Interviewer: The target is a carboxyltransferase domain-containing protein from Hyphomonas, possibly just one domain of it: MTARDLQFIGDDAIRITVSQPEERFQLADFLRRSGNWAEIVVGKRSVTVQFDPLIISPTEVARRLRDVEVSDLGSASVAHGMRTLKIQTNDGNAPDLAECAERNDCSIIEFLERIQRSNLRVDMLGFAPGFAYVDGVDPQLEGTRLEHPRQLVKAGSVGFISGHLGIYALDGPGGWPIIGRTAALLFDESKSDPFLIKPGLGLQIEWV

The starting binder is a nanobody, numbered sequentially along its chain: EVQLVESGGGLVQAGGSLRLSCVASGITISGHQLAWYRQPPGNERDWVATIVGKVTLYADSVKGRFTVSRDNAKNTLYLQMNSLEPEDTATYYCWDFPSLIWGQGTLVTVSS

A model of the two together, with the target as the first chain:
Amino acid sequence: MTARDLQFIGDDAIRITVSQPEERFQLADFLRRSGNWAEIVVGKRSVTVQFDPLIISPTEVARRLRDVEVSDLGSASVAHGMRTLKIQTNDGNAPDLAECAERNDCSIIEFLERIQRSNLRVDMLGFAPGFAYVDGVDPQLEGTRLEHPRQLVKAGSVGFISGHLGIYALDGPGGWPIIGRTAALLFDESKSDPFLIKPGLGLQIEWV
Amino acid sequence: EVQLVESGGGLVQAGGSLRLSCVASGITISGHQLAWYRQPPGNERDWVATIVGKVTLYADSVKGRFTVSRDNAKNTLYLQMNSLEPEDTATYYCWDFPSLIWGQGTLVTVSS
Repeated sequence: MTARDLQFIGDDAIRITVSQPEERFQLADFLRRSGNWAEIVVGKRSVTVQFDPLIISPTEVARRLRDVEVSDLGSASVAHGMRTLKIQTNDGNAPDLAECAERNDCSIIEFLERIQRSNLRVDMLGFAPGFAYVDGVDPQLEGTRLEHPRQLVKAGSVGFISGHLGIYALDGPGGWPIIGRTAALLFDESKSDPFLIKPGLGLQIEWV
Repeated sequence: EVQLVESGGGLVQAGGSLRLSCVASGITISGHQLAWYRQPPGNERDWVATIVGKVTLYADSVKGRFTVSRDNAKNTLYLQMNSLEPEDTATYYCWDFPSLIWGQGTLVTVSS
């Protein structure tokens, strides 16, 4: 049994801090399957549940959350699956790739290989609509935001900063150096679940 | 020429509500991707909300408090802001894709 830190947030939400970052995805998935929660929000090291305090008291929610066993969550290492993403690296789709590789004193091929070898996992949707914040990039690779953000980053674009990839699901302004673009349809408004990439998903990159 | 004009900002006490409007001229917003951004004093412009087709998307900091909507007949984008906090103090901008046009902004000040 793993003790979990619970934080009451007003009368209608509880935040659960997890000791292992990957546990937050398994916990969120379990909670989505096992309760009538108003909302479940996955943070960097936490999961927050929102509930209706007129239906269930915060104290009873806390008790249920403390009763969740690690065995109830299933296998942490394989809980969310893996998706292969083909990323185009030609000049029109990868305007900052050469500079990113040069900054790291390596060839473009080596730069891309080090990212491909990384254990990549979608951490959360980030600061832009449908932006996937991806952890796990080789920590020796360095990169910083552009001095001046682009007015338009096309949907499918893949950005890089130290330790992270960022994947843009929608067109919009953006400040990350762009190293490629996927032709995969990341957002489809005609579907009931319009986003292809979700928190917890493992990524396998295929550079084309 | 294409313009987006925001209105509805002002001074409001914490816990209050405001409704922002963004009126488009020179384009028809039906079918467009429309968004609200905000720029707190001394900070960079942050995404707030997006509407595209039937889908609405919100930054975590405003989810549950803010609602984006549009009225295609009035060619207008709205942002309903409830339970306002001092941290919501910013100049609010609307943005349109595919035109890439920004509005000039409307200031919201939330006092305690």

Designer: Every structure and outcome here comes from a prediction model, with nothing measured in a lab.

Interviewer: The first round mutates the binder's valine 55 to arginine, in CDR2. What does the valine touch?

Designer: It rests against the target's Phe187, Glu189 and Pro194. The mutation is predicted to improve binding, and this design becomes the template. Arginine keeps those contacts and adds hydrogen bonds to the target backbone at Glu189, Lys191 and Ser192. Its long stem probably does the valine's job while its tip reaches the loop's carbonyls. Nearby, binder Lys54 takes over from Gly53 in making a backbone hydrogen bond to target Glu189.

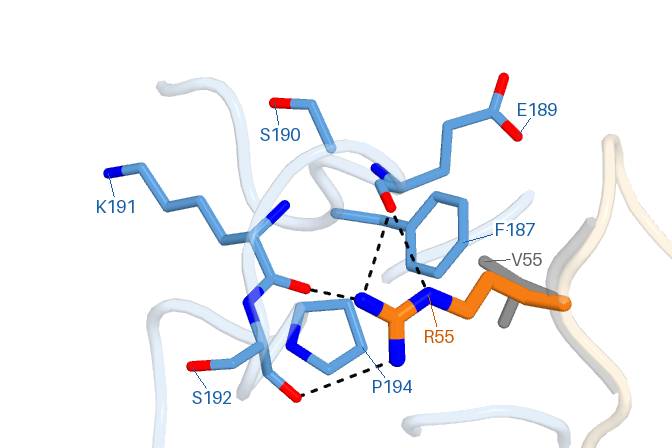
Valine 55 to arginine near target Phe187, Glu189, Lys191, Ser192 and Pro194, with the old binder laid onto the new pose, the old side chain gray, the new one orange and target residues blue. These views use one predicted model apiece and draw its polar contacts as dashes; the text counts only contacts that most of the models share.

Interviewer: What about leucine 57 to histidine with tryptophan 95 to valine?

Designer: Leu57 in CDR2 contacts target Phe195, and Trp95 in CDR3 lies against target Gly172 and Pro173. The pair is predicted to impair binding severely, and the model cannot place the binder reliably. One contact turns more polar and the other shrinks, so either could be responsible.

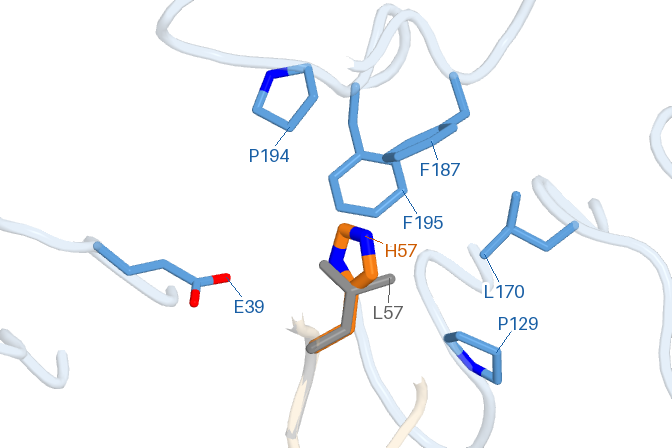
Leucine 57 to histidine, overlaid on the earlier pose near target Pro129, Phe187 and Phe195.

Interviewer: And glycine 53 to arginine, in CDR2?

Designer: The glycine only grazes target Glu189. This variant underperforms the template in silico by a wide margin. Arg53 does form a salt bridge with Glu189, but binder Thr50 loses its contact with target Pro129. The loop may need glycine's small size or flexibility more than it needs a charge pair.

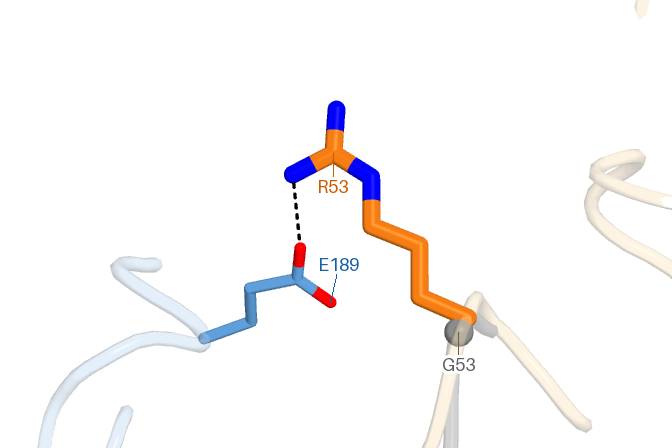
Glycine 53 to arginine beside target Glu189, with the old binder laid onto the new pose.

Interviewer: How does leucine 57 to valine fare?

Designer: The leucine sits against target Phe195. Shortening it is predicted to diminish binding sharply, leaving no dependable pose. Valine is still hydrophobic, so I infer that reach and shape matter here too.

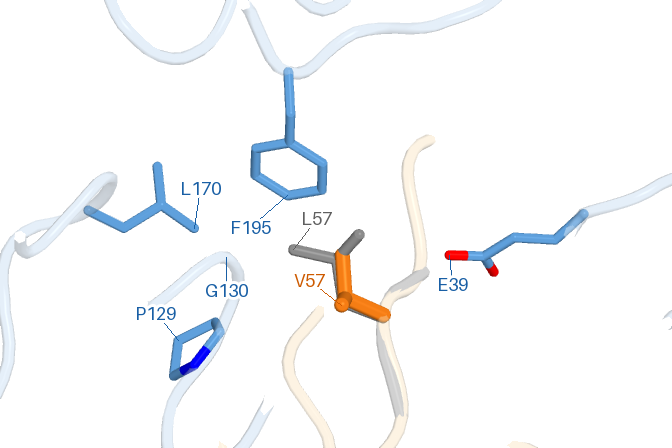
Leucine 57 to valine, overlaid on the earlier pose near target Pro129, Leu170 and Phe195.

Interviewer: Next come arginine 55 to isoleucine and leucine 57 to methionine.

Designer: Arg55 both nestles against and hydrogen-bonds to the target loop around Glu189, while Leu57 meets target Phe195. Together the mutations are predicted to impair binding greatly, and the binder's placement becomes uncertain. Isoleucine cannot make arginine's side-chain hydrogen bonds, and methionine may fit differently, but their effects are inseparable.

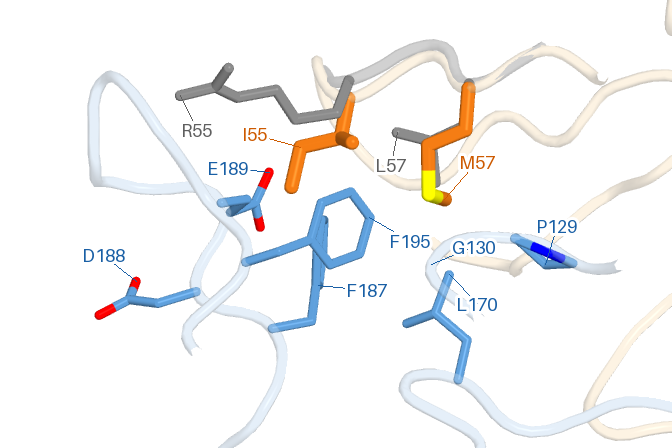
Arginine 55 to isoleucine and leucine 57 to methionine, overlaid on the earlier pose near target Phe187, Glu189 and Phe195.

Interviewer: What happens with tryptophan 95 to glutamine?

Designer: The tryptophan covers target Gly172 and Pro173. In silico the variant underperforms badly, with no convincing complex. Glycine and proline offer a surface that suits a broad aromatic ring, and a slim polar side chain probably cannot cover it.

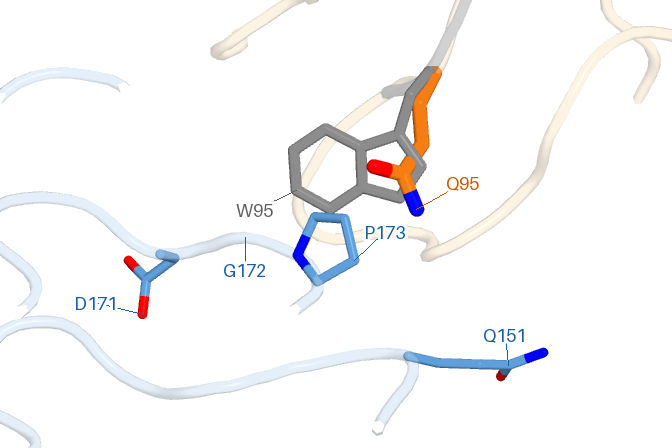
Tryptophan 95 to glutamine, overlaid on the earlier pose near target Asp171, Gly172 and Pro173.

Interviewer: Take threonine 50 to alanine with threonine 56 to histidine, both in CDR2.

Designer: Thr50 touches target Pro129, and Thr56 just brushes target Glu39. The combination is predicted to diminish binding steeply, and no trustworthy pose emerges. Alanine may leave a gap at the proline, or histidine may crowd its neighbours.

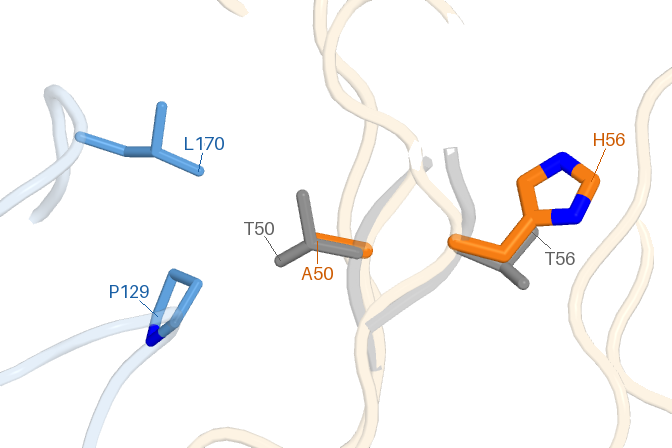
Threonine 50 to alanine and threonine 56 to histidine, overlaid on the earlier pose near target Pro129 and Leu170.

Interviewer: And glycine 53 to histidine with tryptophan 95 to leucine?

Designer: Gly53 skims target Glu189, and Trp95 lies over target Gly172 and Pro173. This design heavily underperforms in silico, without a settled binding position. Each site has already resisted a lone substitution, so both added bulk at 53 and the missing ring at 95 are plausible causes.

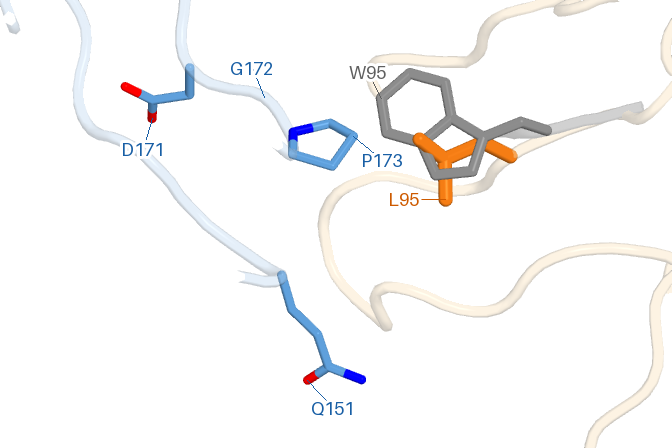
Tryptophan 95 to leucine near target Gln151, Asp171, Gly172 and Pro173.

Interviewer: What of arginine 55 to lysine with leucine 100 to lysine?

Designer: Arg55 engages the target's Glu189 loop, and Leu100 in CDR3 leans on target Leu152. These mutations are predicted to impair binding drastically, and the model finds no reliable arrangement. Lysine keeps arginine's charge but lacks its forked hydrogen-bonding tip, while at 100 it puts a charge beside a hydrophobic partner. Either might explain the result.

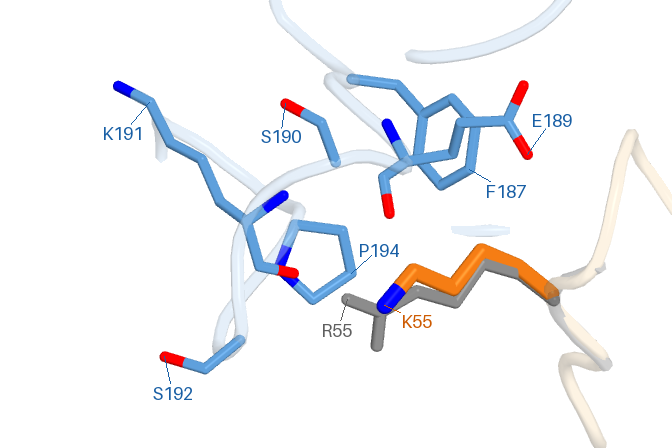
Arginine 55 to lysine, overlaid on the earlier pose near target Glu189, Lys191 and Ser192.

Interviewer: How about lysine 54 to asparagine?

Designer: Lys54 makes that backbone hydrogen bond to target Glu189. The swap is predicted to diminish binding greatly, with the pose left in doubt. The contacts don't explain this, since asparagine has the same backbone atoms. It might favor a different loop shape.

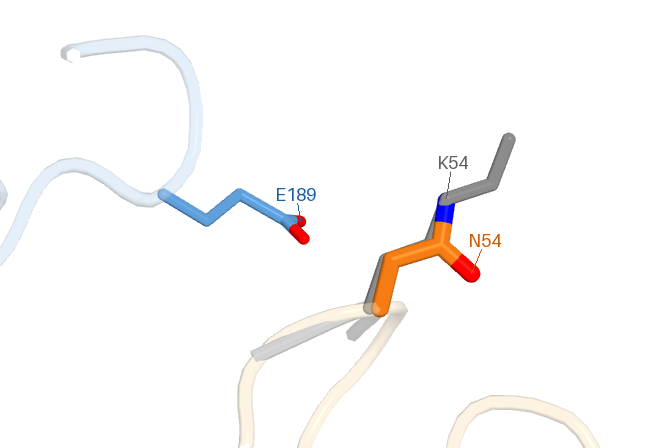
Lysine 54 to asparagine, overlaid on the earlier pose beside target Glu189.

Interviewer: Now tyrosine 58 to phenylalanine, with leucine 100 to phenylalanine.

Designer: Tyr58 in CDR2 has only glancing contact with target Gln50, and Leu100 meets target Leu152. The variant underperforms severely in silico and gives no credible pose. A rigid ring may fit poorly at 100, or the tyrosine hydroxyl may matter in a way the contacts don't show.

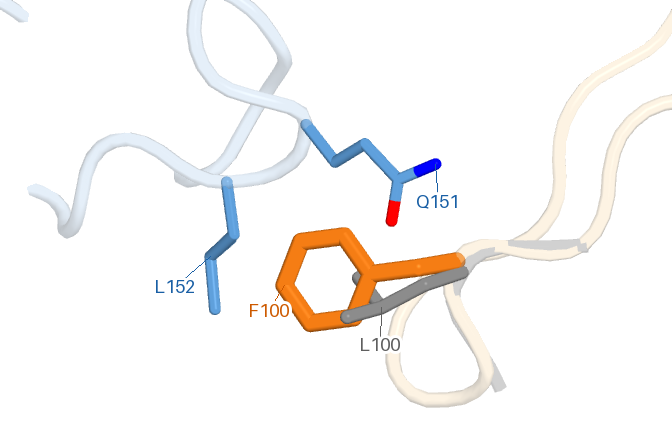
Leucine 100 to phenylalanine, overlaid on the earlier pose near target Gln151 and Leu152.

Interviewer: What about alanine 59 to valine with phenylalanine 97 to histidine?

Designer: Ala59 in CDR2 has no consistent target contact, and Phe97 in CDR3 lies against target Leu152 and Asp171. The pair is predicted to boost binding, so it joins Arg55 in the new template. His97 gives up Leu152 but stays against Asp171 and hydrogen-bonds to it, while Val59 still has no steady partner. A polar ring plausibly suits the aspartate better, though an indirect contribution from valine remains possible.

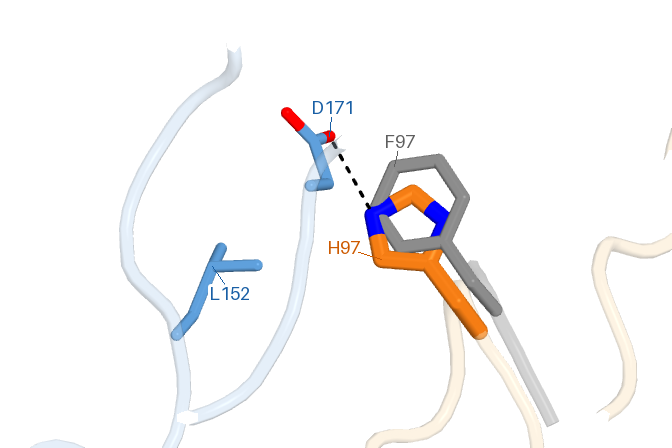
Phenylalanine 97 to histidine near target Leu152 and Asp171.

Interviewer: On that template, what does lysine 54 to glutamine do?

Designer: Lys54 now rests against target Glu189 as well as bonding to it through the backbone. Binding is predicted to stay about the same, and the template keeps lysine. Glutamine preserves the hydrogen bond but loses the other contact. The positive charge therefore seems dispensable, and asparagine's trouble may lie in its shorter side chain or backbone preferences.

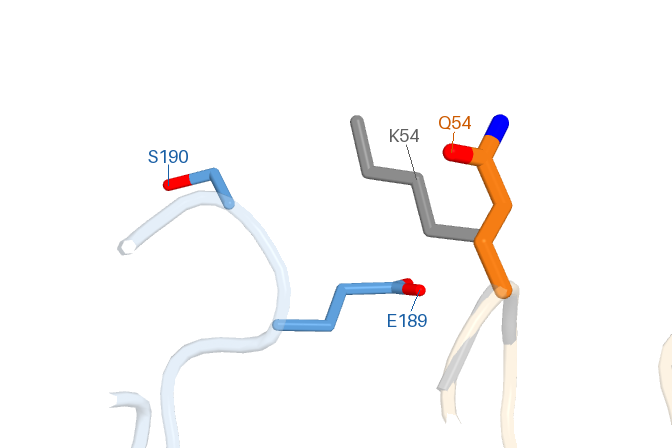
Lysine 54 to glutamine near target Glu189 and Ser190.

Interviewer: And leucine 57 to tryptophan with tryptophan 95 to isoleucine?

Designer: In this template Leu57 touches target Pro129 as well as Phe195, and Trp95 still covers target Gly172 and Pro173. A large loss is the result in silico: the variant underperforms and cannot be placed with confidence. Tryptophan may be too bulky at 57, and isoleucine too small at 95, though neither is isolated.

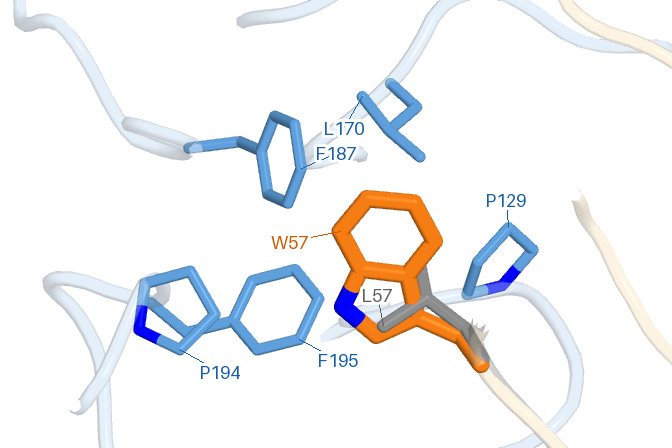
Leucine 57 to tryptophan, overlaid on the earlier pose near target Pro129, Phe187 and Phe195.

Interviewer: Consider leucine 57 to proline with leucine 100 to serine.

Designer: Leu57 contacts target Pro129 and Phe195, and Leu100 contacts target Leu152. Replacing both is predicted to impair binding profoundly, and no clear pose remains. Both hydrophobic contacts probably suffer, and proline may also distort the backbone.

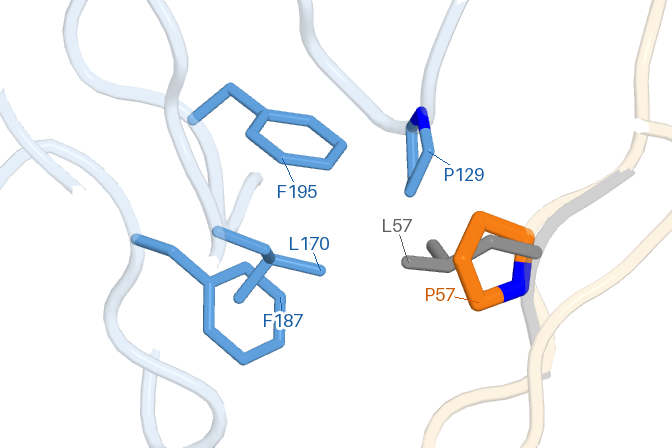
Leucine 57 to proline, overlaid on the earlier pose near target Pro129 and Phe195.

Interviewer: What about arginine 55 to lysine with leucine 57 to alanine?

Designer: Here Arg55 lies against target Phe187, Glu189 and Pro194 and bonds to the backbone of Glu189 and Lys191. Leu57 meets target Pro129 and Phe195. The pair is predicted to diminish binding sharply, with no reliable placement. Given the valine result at 57, alanine alone might suffice, so this says little about lysine.

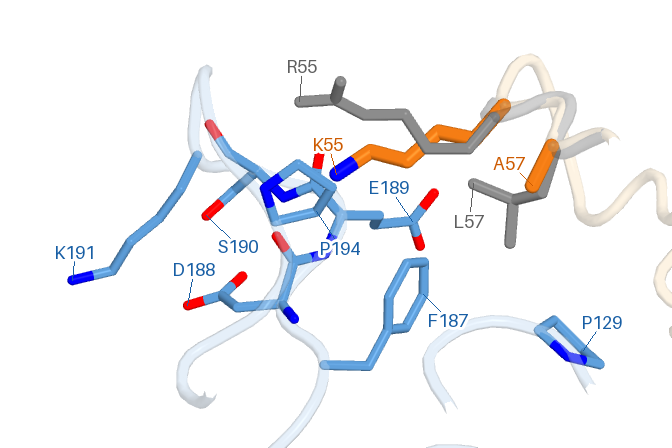
Arginine 55 to lysine and leucine 57 to alanine, overlaid on the earlier pose near target Pro129, Phe187, Glu189 and Lys191.

Interviewer: And arginine 55 to serine?

Designer: The arginine spans target Phe187, Glu189 and Pro194, bonding to the backbone of Glu189 and Lys191. Serine underperforms it in silico, so the template stands. Ser55 manages a hydrogen bond to Glu189 but loses the rest. It is probably too short to cover the nonpolar surface or reach along the loop.

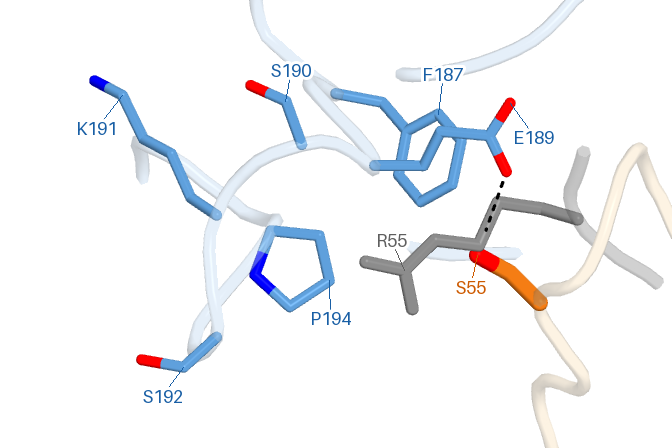
Arginine 55 to serine near target Phe187, Glu189, Lys191 and Pro194.

Interviewer: Which design comes out best overall?

Designer: The one carrying valine 55 to arginine, alanine 59 to valine and phenylalanine 97 to histidine. It has a confidently modelled interface and is predicted to improve binding greatly over the start: EVQLVESGGGLVQAGGSLRLSCVASGITISGHQLAWYRQPPGNERDWVATIVGKRTLYVDSVKGRFTVSRDNAKNTLYLQMNSLEPEDTATYYCWDHPSLIWGQGTLVTVSS

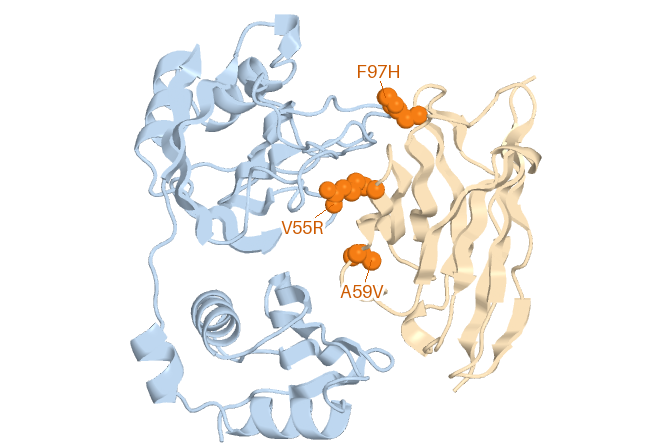
The final complex, with the target pale blue, the binder pale orange and side chains that differ from the start as orange spheres.

Interviewer: So what does this target want from a binder?

Designer: In CDR2, the predictions favor arginine at 55, long enough to lie against target Phe187 and Pro194 and bond to the loop backbone. They favor leucine at 57, against target Pro129 and Phe195, and glycine at 53. Position 54 accepts lysine or glutamine.

In CDR3, they favor tryptophan at 95 over target Gly172 and Pro173. Histidine at 97 beside target Asp171 also looks useful, though it appears only with Val59. Keeping Leu100 against target Leu152 and Thr50 against target Pro129 is prudent, on evidence from paired mutations alone.

Other modelled contacts go untested. Binder Gln33 bonds to the backbone of target Asp171, Tyr37 and Trp102 meet target Pro173, Trp47 lies along target Phe127 to Pro129, and Val52 touches target Phe187. Binder Asp60, Lys63 and Arg65 reach target Arg15, Glu39 and Ile9, respectively.

The predictions argue against shortening 55 or 57, removing the ring at 95, putting asparagine at 54, or adding bulk at 53, even when it brings a salt bridge. They favor gaining hydrogen bonds while keeping the main nonpolar contacts intact.